# Substitutions in a minibinder against a Chloroflexota ESAT-6-like protein

The target was an ESAT-6-like protein from Chloroflexota.

Target sequence: MGAPKIQADYDSLDQIAANFSKESDQTKQLLQRVKSCVDQLRNGGWIGKGAESFYKEMEEVVNPAMQRMMSALAEASSATKRVAEALRKAEEEGCALFS

Starting binder: DHKKKKSKKSEAMKKAAEDLFKEIEAFQEEVMKSLEKALKKLEEKEDNEDAREAEKLMEEVKKVMSEQGQALSKSFERLLKILQ

All structures and outcomes below were computed, and none was measured in an experiment.

## 1. F27I

F27I raised predicted affinity over the starting design and became the running best. In the binder's first helix, F27 had rested against target R68 and M69; I27 kept both and added A65. Nearby, binder I24 traded target L73 for M69, while binder Q28 and V31 drew back from M69 and M66, respectively. A smaller aliphatic side chain may fit this helical surface better than a rigid aromatic ring.

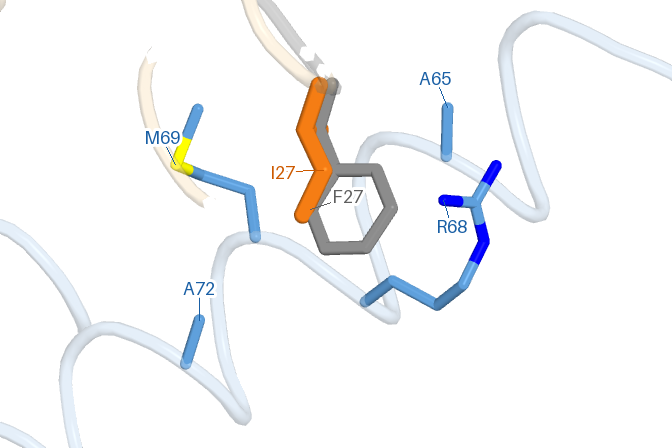
F27I beside target A65, R68, M69 and A72, with the old side chain in gray, the new one in orange and target residues in blue. Each close-up shows one of several predicted models, with close polar atoms joined by dashes; the discussion ignores those that don't recur across predictions.

## 2. Q28Y

Q28Y left the binder's predicted hold on the target looser than that of the running best, and was dropped. Q28, in the first helix, had only grazed target M69, whereas tyrosine lay against it. Binder K41 also reached target F54. These added contacts did not explain the decline.

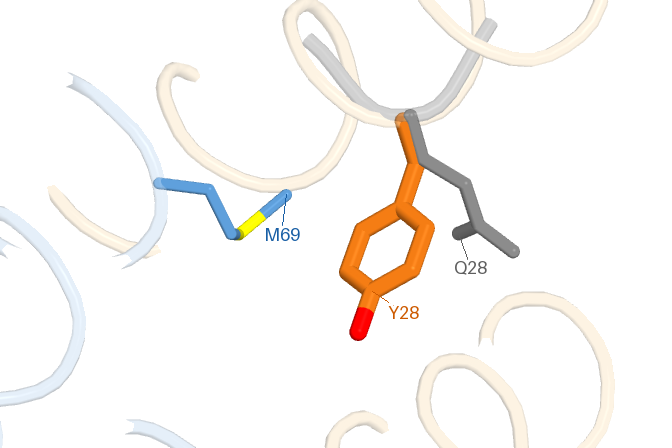
Q28Y beside target M69.

## 3. V31I + K45D + L57E

With V31I + K45D + L57E, predicted binding went up, and all three were carried into the running best. The larger I31 kept target A65 and reached M66. In the binder's loop, D45 stayed against target W46 and added a hydrogen bond to it.

In the second helix, L57 had contacted target R33, V34 and C37. Glutamate kept C37 and replaced binder E60 as the salt-bridge partner of R33, while binder V61 picked up target V34. Fuller nonpolar packing and the new hydrogen bond may have helped, but no single substitution could be credited.

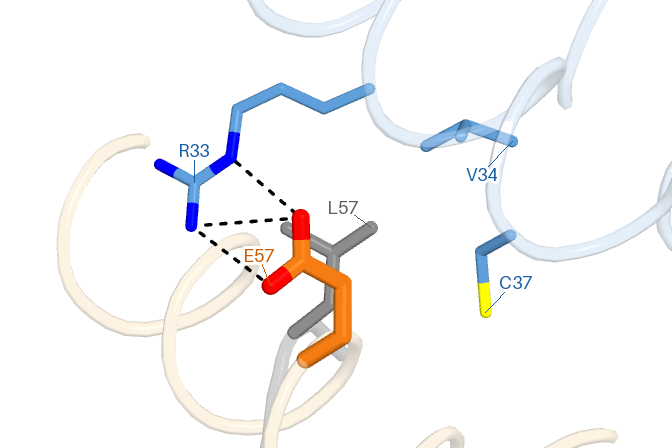
L57E beside target R33, V34 and C37.

## 4. N48H + D50A + S75Q

N48H + D50A + S75Q was flat in predicted affinity and was not kept. In the loop, H48 settled against target W46, which asparagine had only brushed, while A50 remained marginal. In the second helix, Q75 kept serine's contact with target F20 and hydrogen-bonded to N19, but binder L79 lost target I16. These changes may have offset one another.

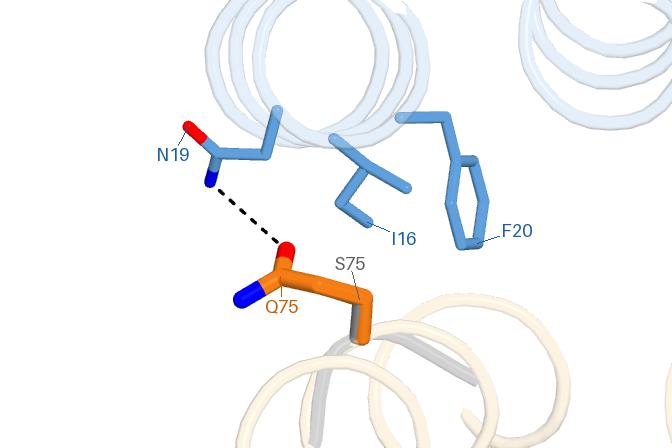
S75Q beside target I16, N19 and F20.

## 5. D50A

D50A alone left the predicted hold as it was, and the running best stood. Near the start of the binder's second helix, aspartate had skimmed target L41 and G44; alanine skimmed only L41. The negative charge at this peripheral position appeared to contribute little.

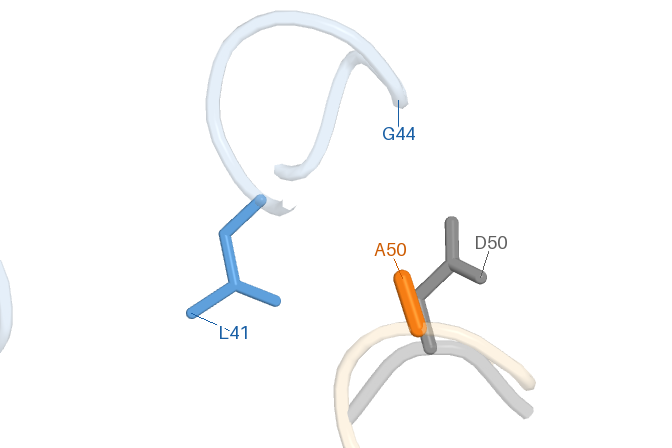
D50A beside target L41 and G44.

## 6. K9L + D50A + S73D

With K9L + D50A + S73D, predicted binding stayed put, so the candidate was set aside. Early in the first helix, leucine lost lysine's faint contact with target A86. A50 again only grazed target L41, and binder position 73 had no lasting target contact as serine or aspartate. These sites probably lay too far out for their charges to matter.

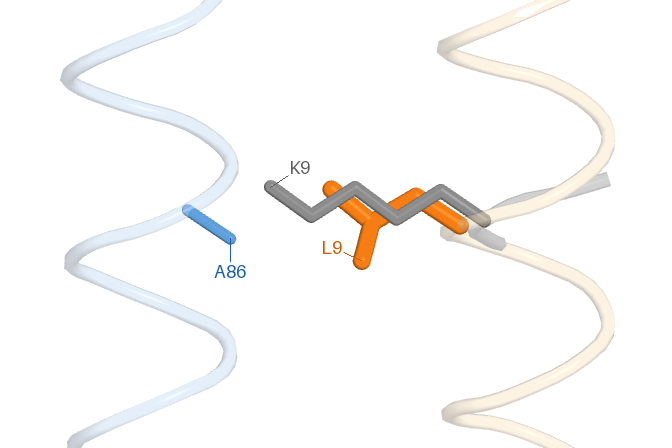
K9L beside target A86.

## 7. E53K + L72V + S75Q

E53K + L72V + S75Q registered no clear change in predicted affinity and was not adopted. All three lay in the second helix, where position 53 stayed clear of the target with either charge. The shorter V72 kept target E23 and L73 but lost F20. Q75 still touched F20 and hydrogen-bonded to target N19, possibly compensating for the shortening.

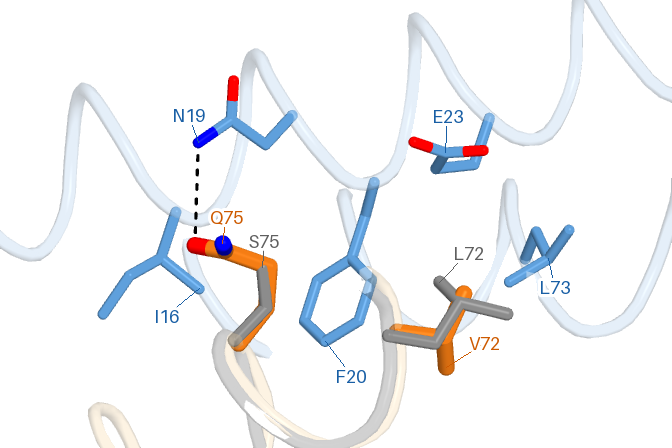
L72V and S75Q beside target I16, N19, F20, E23 and L73.

## 8. Q28Y + K41I + A54G

Q28Y + K41I + A54G left the modelled hold about equal to that of the running best, which remained in place. Y28 again met target M69. Late in the first helix, isoleucine extended lysine's contact with target S53 to G50 and F54. However, G54 gave up alanine's contact with target L41, and binder L35 and A38 both lost target M58. Nonpolar contact seemed to have been redistributed without net benefit.

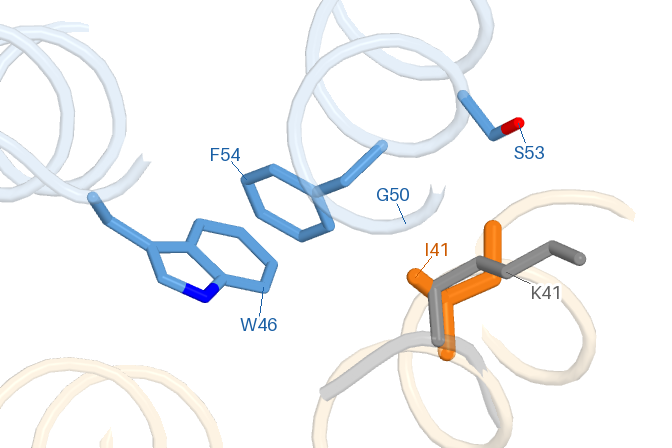
K41I beside target W46, G50, S53 and F54.

## 9. K5G + Q28Y + S34G

Predicted binding held steady with K5G + Q28Y + S34G, and none was retained. Binder position 5 made no persistent target contact before or after, and Y28 lay against target M69. Midway along the first helix, glycine removed serine's hydrogen bond to target E57 and its packing with target V61. That bond appeared dispensable here, although new contacts, including binder I31 with target M69, could have masked a cost.

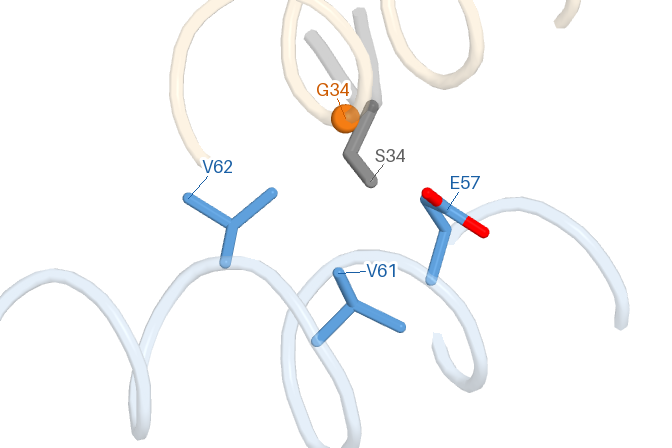
S34G beside target E57, V61 and V62.

## 10. Q28Y

Q28Y, applied alone to the current running best, was level in predicted affinity and was not kept. Tyrosine again turned a glancing contact with target M69 into a fuller one. The decline seen in candidate 2 did not recur on this background, but in neither case did the ring bring a benefit.

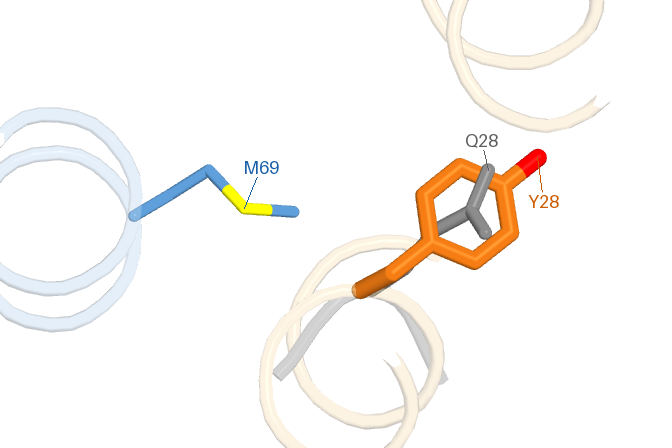
Q28Y beside target M69.

## 11. D50N + A54G + E57M

D50N + A54G + E57M left the predicted hold unchanged, and the running best stood. Along the second helix, N50 remained peripheral and G54 lost target L41. M57 lay against target R33 and C37 but could not form glutamate's salt bridge. Binder E60 resumed that pairing with R33, which may have cushioned the loss.

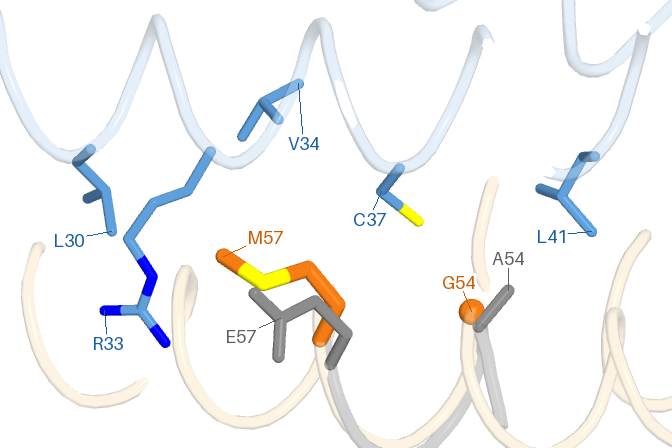
E57M and A54G beside target L30, R33, V34, C37 and L41.

## 12. L20M + I24M + A71H

With L20M + I24M + A71H, computed binding stayed where it was, and the candidate was dropped. In the first helix, M20 added target A79 to leucine's contacts with E75 and A76, while M24 kept isoleucine's partners, target M69, A72 and L73. Flexible methionine apparently served as well as the branched residues. In the second helix, H71 hydrogen-bonded to target E23, which alanine had scarcely reached, but binder V61 and L79 lost target L30 and I16, respectively.

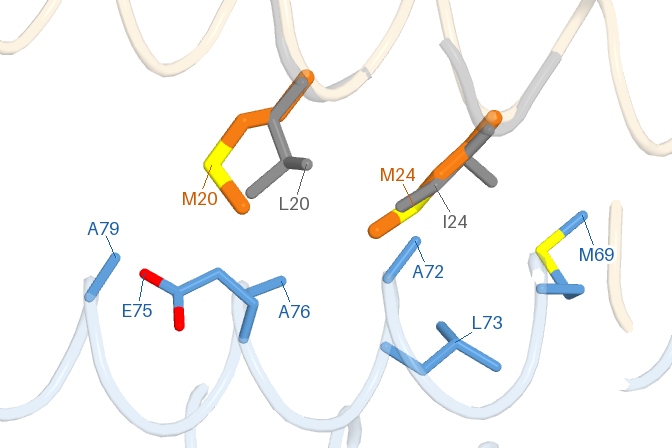
I24M and L20M beside target M69, A72, L73, E75, A76 and A79.

## 13. S75Q

S75Q alone was flat in predicted affinity and was not carried forward. The longer side chain kept target F20 and again hydrogen-bonded to N19, while binder L79 lost target I16. A surface hydrogen bond competes with water, which may explain why this one brought no net gain.

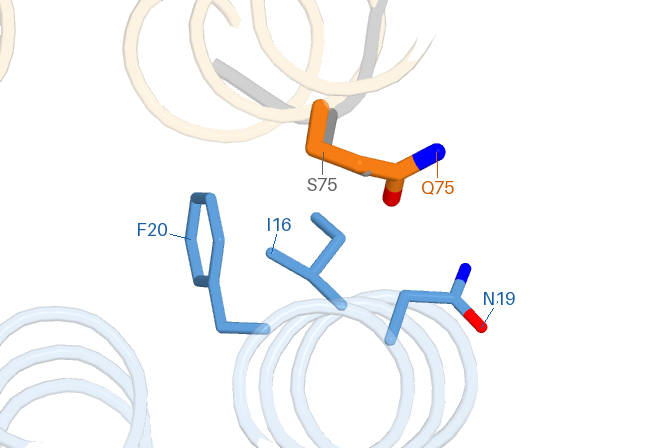
S75Q beside target I16, N19 and F20.

## 14. K4A + A38G + S75N

K4A + A38G + S75N left the predicted hold much as before and was not adopted. Binder position 4 remained away from the target. In the first helix, removing the A38 methyl group left only faint contact with target F54 and M58. N75 kept target F20 and hydrogen-bonded to N19 and the backbone of I16. As with glutamine, extra polar contacts here came without an overall gain.

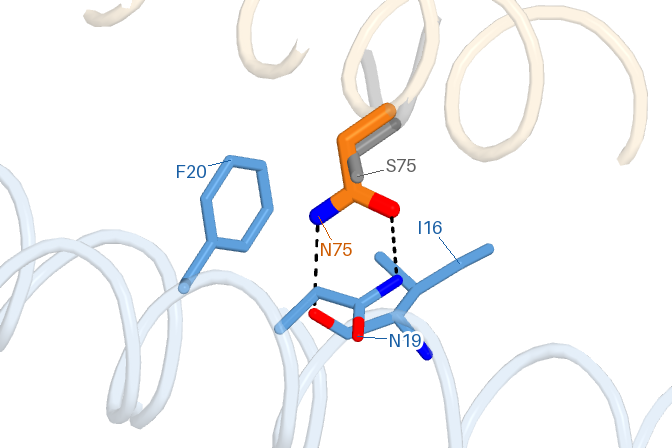
S75N beside target I16, N19 and F20.

## 15. A71I

With A71I, predicted binding stayed put, as did the running best. Isoleucine in the second helix pressed against target E23, which alanine had only grazed, and binder H2 gained contact with target E93. A larger nonpolar group beside a charged surface residue probably had little to offer.

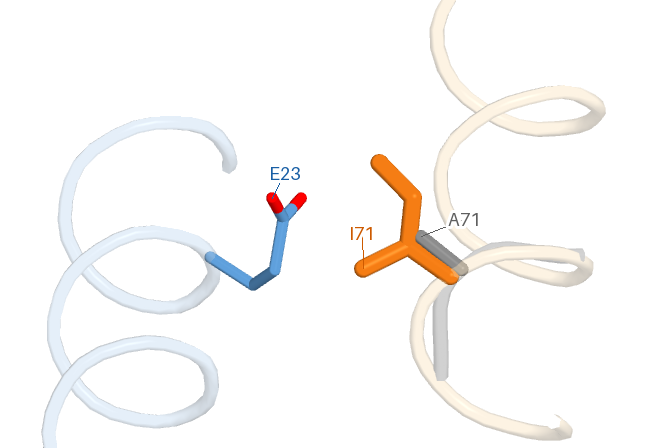
A71I beside target E23.

## 16. E57M

E57M alone showed no clear shift in predicted affinity and was not kept. Methionine replaced the salt bridge to target R33 with nonpolar contact and retained C37. Unlike in candidate 11, binder E60 did not take over the pairing. The salt bridge therefore appeared replaceable, perhaps because methionine could lie along the arginine's aliphatic stem.

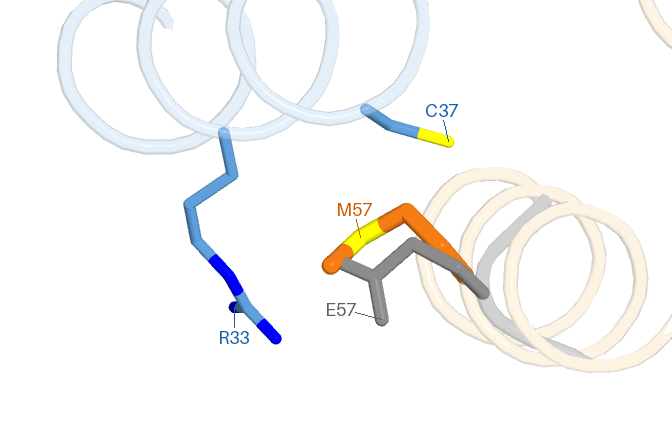
E57M beside target R33 and C37.

## 17. I27L + E30A + A38G

I27L + E30A + A38G left the modelled hold about the same, so the running best stood. L27 kept isoleucine's contacts with target A65, R68 and M69, consistent with an aliphatic preference. A30 lost glutamate's salt bridge to target R68 and most contact with target V61, but binder E23 paired with R68 instead. G38 withdrew from target F54 while binder M58 reached it. Other binder residues thus seemed to cover these losses.

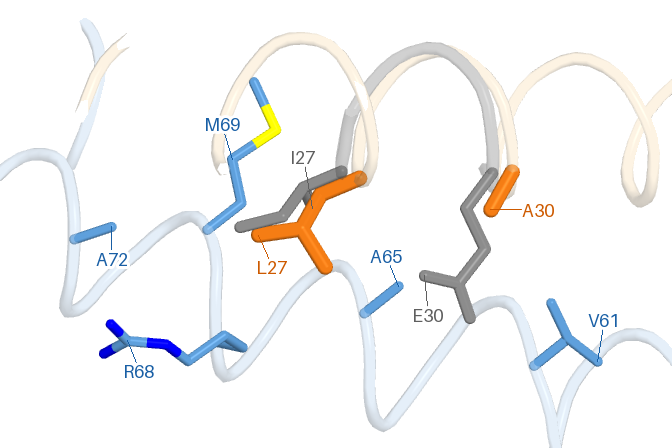
I27L and E30A beside target V61, A65, R68, M69 and A72.

## 18. Q28H + L35M + L72M

With Q28H + L35M + L72M, predicted binding was essentially unchanged, and the candidate was not retained. H28 lay against target M69, as tyrosine had. M35 kept target V62 but lost target M58. In the second helix, M72 kept target L73 and exchanged F20 and E23 for M69. Both methionines preserved nonpolar character, which may explain why the shifts were tolerated.

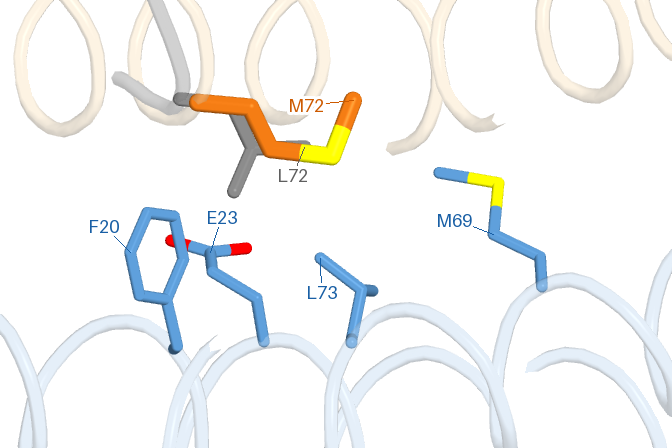
L72M beside target F20, E23, M69 and L73.

## Final design and target preferences

The best design overall was candidate 3, carrying F27I + V31I + K45D + L57E. Its predicted binding was far better than that of the starting design, and its interface was modelled with confidence.

Final binder: DHKKKKSKKSEAMKKAAEDLFKEIEAIQEEIMKSLEKALKKLEEDEDNEDAREAEKEMEEVKKVMSEQGQALSKSFERLLKILQ

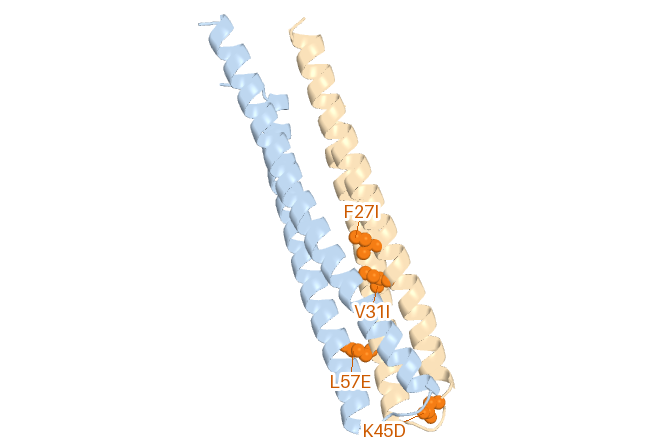
The final complex, with the target in pale blue, the binder in pale orange and side chains that differ from the start as orange spheres.

The predictions favored an extended, largely nonpolar face across both binder helices. In the first, binder L20, I24, I27, I31, L35 and L42 covered a strip running from target A76 through M69 and V62 to F54. The clearest preference was for isoleucine over phenylalanine at position 27, the only gain traced to one substitution. In the second helix, binder M58, V61 and V64 covered the region around target L30 and V34, while L72, F76, L79 and I82 met target F20, I16 and L13. Within combined candidates, similar nonpolar residues were tolerated at binder positions 20, 24, 27, 35 and 72.

Among polar contacts, binder D45 hydrogen-bonded to target W46, though its benefit was never separated from those of V31I and L57E. Binder position 57 accepted either glutamate or methionine beside target R33. Binder Q68 hydrogen-bonded to target E23 and T27, and binder R78 to target Q15, but neither was varied.

The predictions argued against phenylalanine at binder position 27 and tyrosine at 28, which was neutral at best. They offered no reward for added bulk or hydrogen bonds at 71 and 75, or for removing the peripheral charge at 50. Overall, they favored well-fitted aliphatic side chains against the target's A65, M66 and M69 patch over extra contacts at the margins.